# Reading the interface between a nanobody and YfcL

The target is the YfcL protein from Catenovulum: MQQAQEFLDEIENKLDALVANADEDTLFTSGYLRGHIMLAAGYLENDNKMTIDNIISATNDSLEKAIAAGELSDEDQVLVKSLWASLL

The starting binder is a 126-residue nanobody: QVQLVESGGGLVQPGGSLRLSCAASGSLFRYLSHGWYRQAPGKQRELVAHINSNGITYYADSVKGRFTISRDNAKNTVYLQMNSLKPEDTAVYYCNENGGFYPSPSRTVPGLNLSWGQGTQVTVSS

The predicted pose of the binder on its target:
Amino acid sequence: MQQAQEFLDEIENKLDALVANADEDTLFTSGYLRGHIMLAAGYLENDNKMTIDNIISATNDSLEKAIAAGELSDEDQVLVKSLWASLL
Amino acid sequence: QVQLVESGGGLVQPGGSLRLSCAASGSLFRYLSHGWYRQAPGKQRELVAHINSNGITYYADSVKGRFTISRDNAKNTVYLQMNSLKPEDTAVYYCNENGGFYPSPSRTVPGLNLSWGQGTQVTVSS
């Protein structure tokens, strides 16, 4: 629980640091990715299953479903996946 | 089901102030982001202000310096303090709960968990 919360705090801090002087691509990708991470974490906490591994796995699943549903252009998929990888 | 209930709208003279409140009923409030949007007659709904789960804010250029968004996790409530109101601020104001998407002119992808309130009318007399 506490290690997973520290992981989330670090991710939020990294994403928030990007926003201050961000271009439109960075604003979108950071906000989009934040949404997937934080929603996944919220559901995991409600189920008492919040661990670092579960957050990563649930976020990956959420992104893959969104991509399969056609939410992102090819360029945006690359940007989002690159940002996500940089946080791990 | 998350319910969002706005209050605080009304009629005010130019230069006046209003404070809008949005009470949320969900258990995910502290993980989610919130926004205030407005829609004037005949116009598209536009983002006014946004606050993420860590308290970072964004404002539309048209309201920057005049409006302040804030949140209270203990009360599951989001606020919009509106100062120096102008006739062009006249609109229905909607509260939104979402996963934390930032606005982009070329990308209008909504958040993963999107809830809207019923809206509250703000009228600034001409």

The site is mostly helical. The binder's CDR1 loop lies near target G42 and E45, CDR2 near E12 and D16, and CDR3 along the stretch from V19 to L39. Numbering is sequential along each chain, without an antibody scheme.

Every structure and change in binding here is predicted, not measured. Each step mutates the parent, meaning the best design so far.

## CDR3 and CDR2

Problem: How would predicted binding shift with F to I at position 101 and P to V at position 105?

Solution: It would probably not shift. Binder F101 only grazes target G31, and P105 rests on target E24. Neither replacement keeps a steady contact, suggesting that these contacts contribute little.

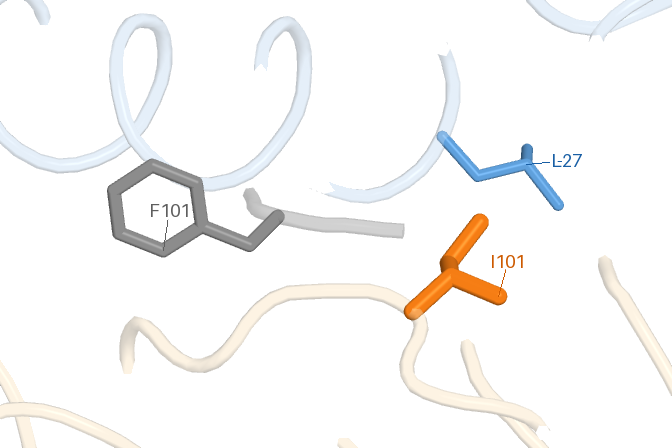
F to I at position 101 near target L27, with the old binder laid onto the new pose, the old side chain gray, the new one orange and the target blue. Throughout, dashed lines are the polar contacts of just the one model drawn; the text follows the consensus of the predictions, so the two can differ.

Problem: Where does N to E at position 52 stand against the parent?

Solution: Behind it, by prediction. Binder N52 hydrogen-bonds to target D16 and lies against R34. Glutamate does neither, and binder S53 and N54 lose contacts with target E12. A negative charge probably sits poorly so near two acids.

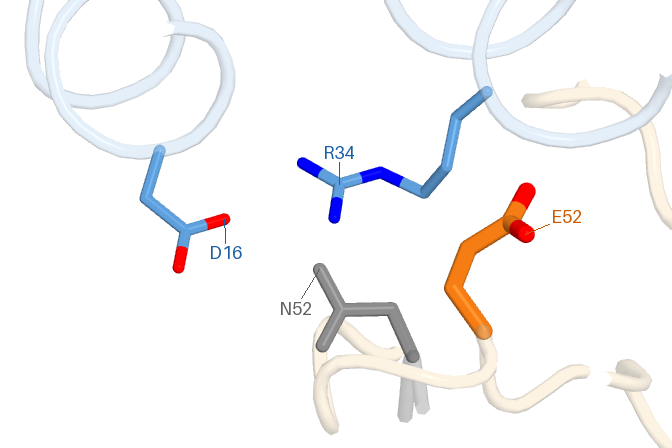
N to E at position 52, with target D16 and R34.

Problem: Is predicted binding lower or higher after S to N at position 106?

Solution: Essentially the same. Serine only brushes target E24, and asparagine finds no steady partner, so little is lost.

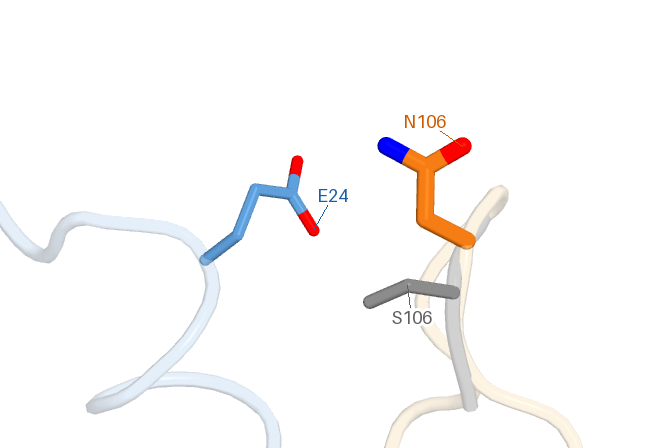
S to N at position 106, with target E24.

Problem: Are P to R at position 105 and V to F at position 109 predicted to make the binder stickier?

Solution: No, it is likely unchanged. Arginine hardly reaches target E24 despite their opposite charges. Phenylalanine covers target F28 and Y32, as valine already does, while binder N113 slips off target L39.

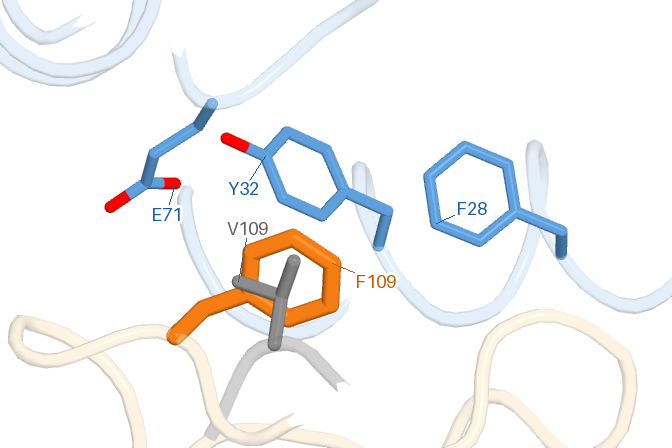
V to F at position 109, with target F28, Y32 and E71 and the old binder laid onto the new pose.

Problem: Is the variant with R to Y at position 107 predicted to bind more weakly or more strongly?

Solution: Probably neither. Binder R107 lies against target F28 and forms salt bridges with D25 and D76, while tyrosine holds no steady contact. The contacts don't explain why this loss is tolerated.

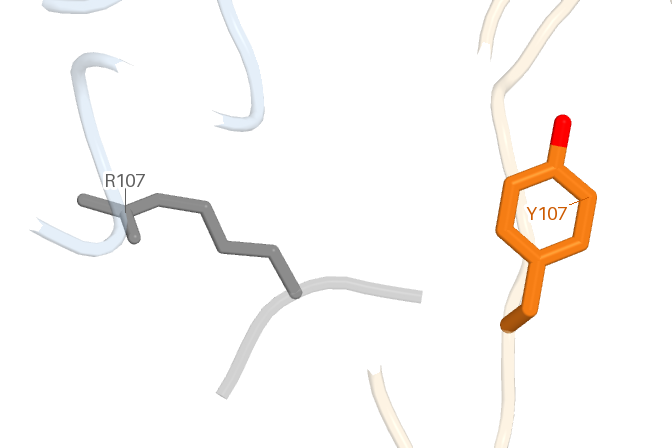
R to Y at position 107, with the old binder laid onto the new pose and no target residue near enough to draw.

## The helix from target G35 to E45

Problem: How would predicted binding shift with G to A at position 99?

Solution: It would probably strengthen, and this becomes the parent. Glycine barely reaches target R34 and G35, whereas alanine nestles against G35 and L39. Target G35 has no side chain, so the added methyl plausibly fills a hollow. Binder N54 also gains a hydrogen bond to target N13.

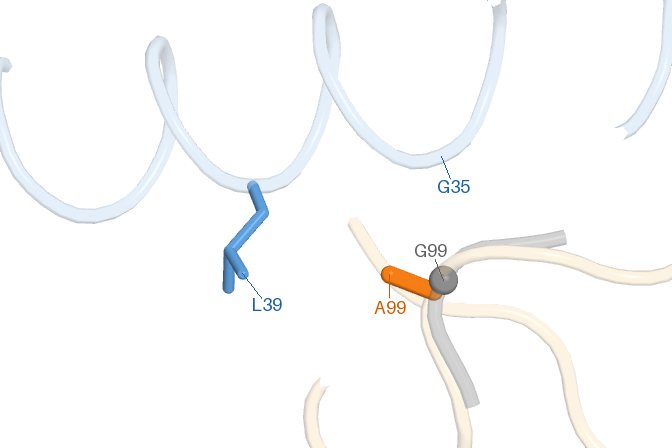
G to A at position 99, with target G35 and L39.

Problem: Where does Y to L at position 31 stand against the parent?

Solution: Behind it in the prediction. Binder Y31 spreads across target M38, A41, G42 and E45 and hydrogen-bonds to E45. Leucine keeps only A41. This stretch of small residues seems to suit a broad, flat ring.

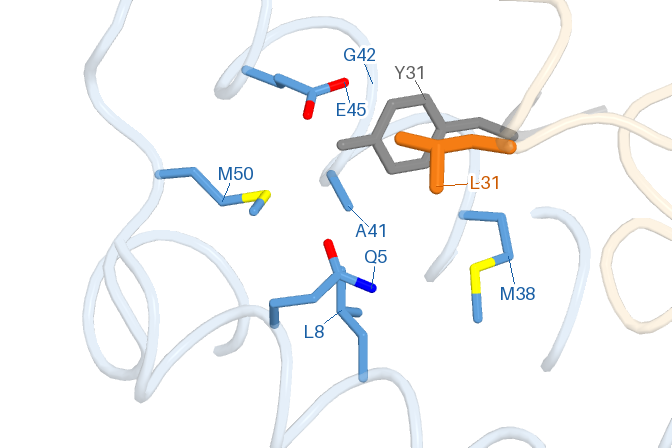
Y to L at position 31, with nearby target residues including M38, A41, G42 and E45.

Problem: Is predicted binding lower or higher after Y to L at position 31 together with S to N at position 106?

Solution: Lower. Leucine only skims the tyrosine's patch, and asparagine drops the hydrogen bond that binder S106 makes to target E24 in this parent. The leucine is the likelier cause, since it is unfavorable alone.

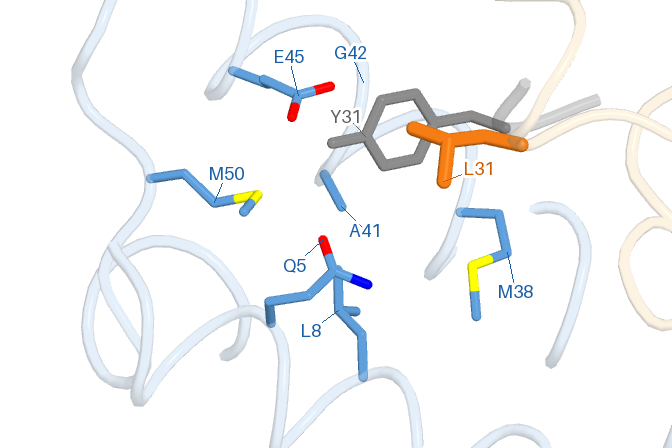
Y to L at position 31 in the double mutant, with target residues including M38, A41, G42 and E45.

## Around target D16 and E45

Problem: Is N to L at position 52 predicted to make the binder stickier?

Solution: No, it is likely unchanged. Leucine stays against target R34 but cannot hydrogen-bond to D16, and binder N54 loses bonds to target E12 and N13. This suggests that glutamate's trouble here is its charge more than the missing bond.

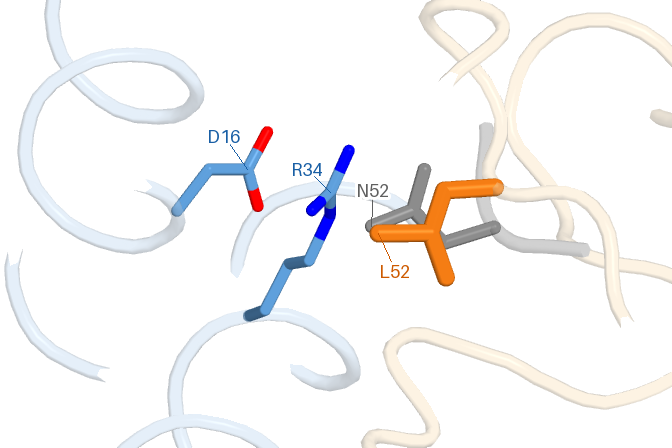
N to L at position 52, with target D16 and R34.

Problem: Is the variant with R to D at position 30 expected to bind more weakly or more strongly?

Solution: More weakly, most likely. Binder R30 forms a salt bridge with target E45 and a hydrogen bond with Q5. Aspartate loses both, and its charge probably repels E45.

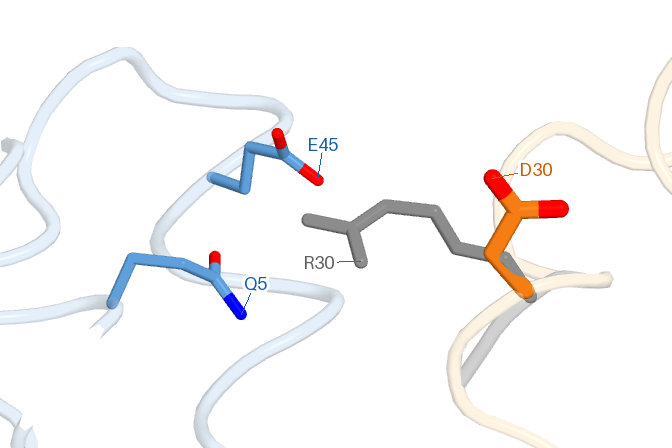
R to D at position 30, with target Q5 and E45.

## The nonpolar surfaces at target F28, M38 and L39

Problem: How would predicted binding shift with P to L at position 105 and N to Y at position 113?

Solution: It would probably strengthen, and both mutations carry forward. In this parent, P105 only grazes target E24 and N113 has no steady partner. Leucine reaches target L27 and F28, while tyrosine settles on L39. Both cover greasy surface, so either could account for the gain.

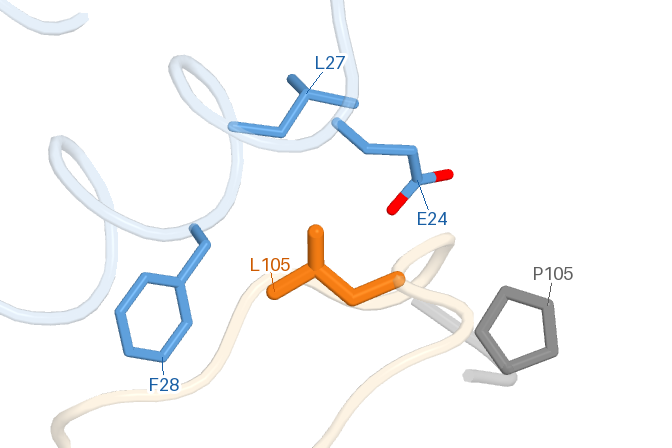
P to L at position 105, with target E24, L27 and F28 and the old binder laid onto the new pose.

Problem: Where does the variant with Y to F at position 31 and S to P at position 53 stand?

Solution: It is predicted to be ahead, and becomes the parent. Phenylalanine gives up the hydrogen bond to target E45 but keeps the ring's other contacts and adds M50. Proline trades serine's hydrogen bonds to target E12 and R34 for glancing contact. The credit can't be divided, but the ring at 31 appears to matter more than its hydroxyl.

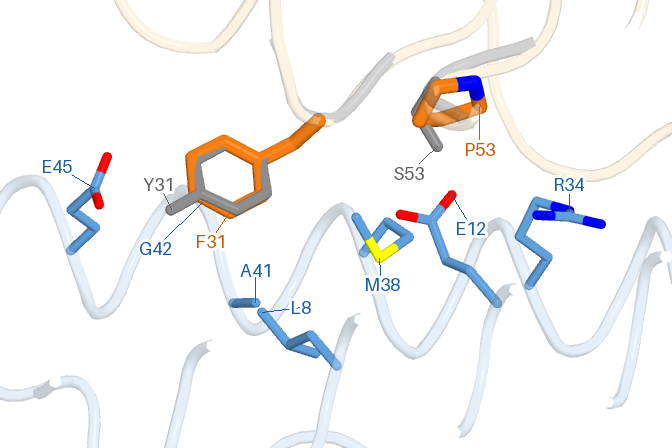
Y to F at position 31 and S to P at position 53, with target residues including E12, R34, M38 and E45.

Problem: Is predicted binding lower or higher after L to Y at position 112?

Solution: Lower, so the parent stays. Binder L112 fits against target G35, H36 and L39, while tyrosine makes no lasting contact. Its ring may be too bulky for this niche.

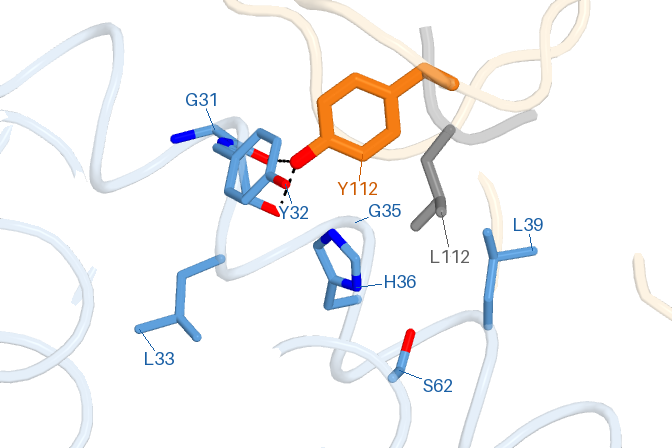
L to Y at position 112, with target residues including G35, H36 and L39.

Problem: Are F to M at position 31 and R to D at position 107 predicted to make the binder stickier?

Solution: No, likely far less sticky. Methionine keeps only target M38 and G42 from the ring's patch. Aspartate loses arginine's contacts with target F28 and D76 and may be repelled by the acids nearby. Binder L105 also leaves target L27 and F28. Either mutation could be responsible.

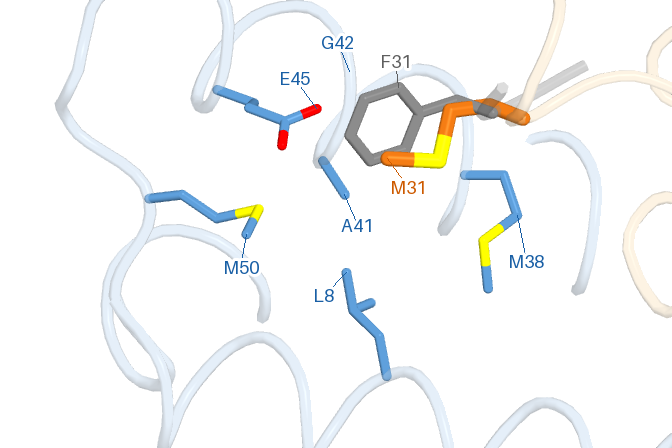
F to M at position 31, with target residues including M38, A41, G42 and M50.

## CDR2 and the middle of CDR3

Problem: With N to D at position 54 and F to L at position 101, is the nanobody predicted to bind more weakly or more strongly?

Solution: Far more weakly, most likely. Binder N54 hydrogen-bonds to target E12, N13 and D16, and aspartate loses all of these. Where F101 only grazes target G31, leucine gains a backbone hydrogen bond to it and also lies against R34, G35 and M38. However, the pose shifts, and CDR1 loses contacts with target Q5, G42 and N46. Charge repulsion at 54 is a plausible cause, though it is not isolated.

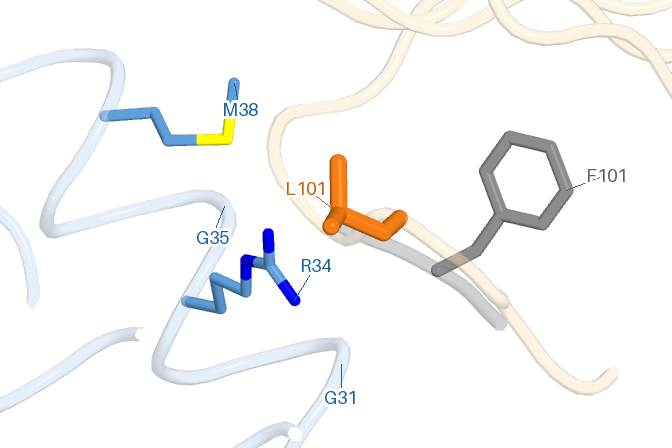
F to L at position 101, with target G31, R34, G35 and M38.

Problem: How would predicted binding shift with S to Y at position 104 and R to M at position 107?

Solution: It would likely weaken sharply. Tyrosine, like serine, only skims the target near E24. Methionine rests on E24, abandoning arginine's contact with target F28 and salt bridge to D76. An earlier parent tolerates losing R107, so that loss may not be the whole explanation.

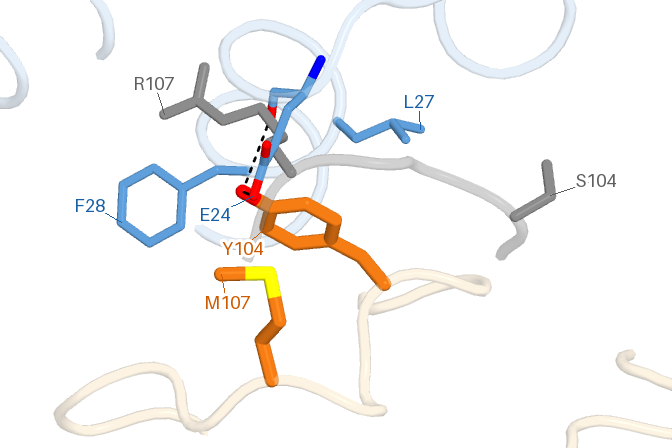
S to Y at position 104 and R to M at position 107, with target E24, L27 and F28 and the old binder laid onto the new pose.

Problem: Where does the variant with Y to G at position 102 and S to D at position 104 stand?

Solution: Far behind the parent, by prediction. Glycine removes the ring covering target V19 and L27, and aspartate loses serine's light touch on E24. Binder L105 and S106 lose contacts too. Lost packing, a floppier loop and charge repulsion could all contribute.

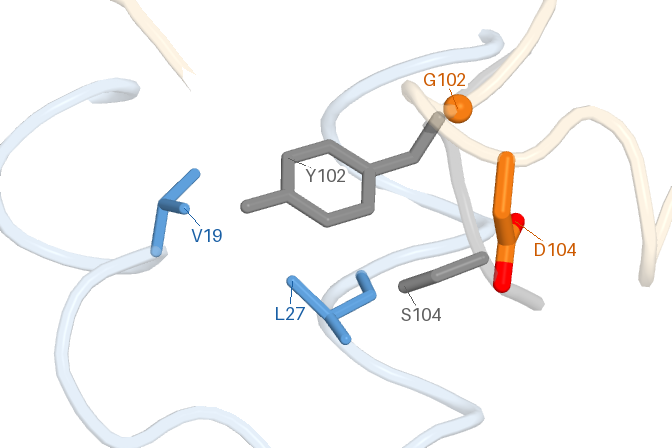
Y to G at position 102 and S to D at position 104, with target V19 and L27.

## What this target wants

The best design overall is the final parent: QVQLVESGGGLVQPGGSLRLSCAASGSLFRFLSHGWYRQAPGKQRELVAHINPNGITYYADSVKGRFTISRDNAKNTVYLQMNSLKPEDTAVYYCNENAGFYPSLSRTVPGLYLSWGQGTQVTVSS

It carries F31, P53, A99, L105 and Y113. It is predicted to bind far better than the starting nanobody, with a confidently modelled interface.

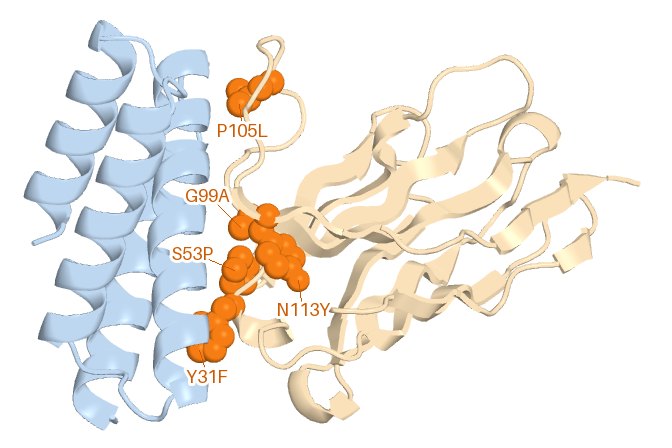
The final complex, with the target pale blue, the binder pale orange and the side chains that differ from the start as orange spheres.

The predictions favor nonpolar side chains that fit the target's helices closely. That means an aromatic ring at binder position 31 over target M38 to E45, alanine at 99 against G35, and leucine at 112 beside H36 and L39. With less individual evidence, they favor binder Y102 and L105 on target V19, L27 and F28, and Y113 on L39.

Around the acidic edges, they favor keeping binder R30 opposite target E45 and, more tentatively, N54 beside E12 and D16 and R107 near D76. Position 52 accepts either asparagine or leucine.

They disfavor leucine at 31, tyrosine at 112 and, most consistently, new negative charge. Every variant that adds an acid, at 30, 52, 54, 104 or 107, is predicted to bind worse, though only those at 30 and 52 are tested alone.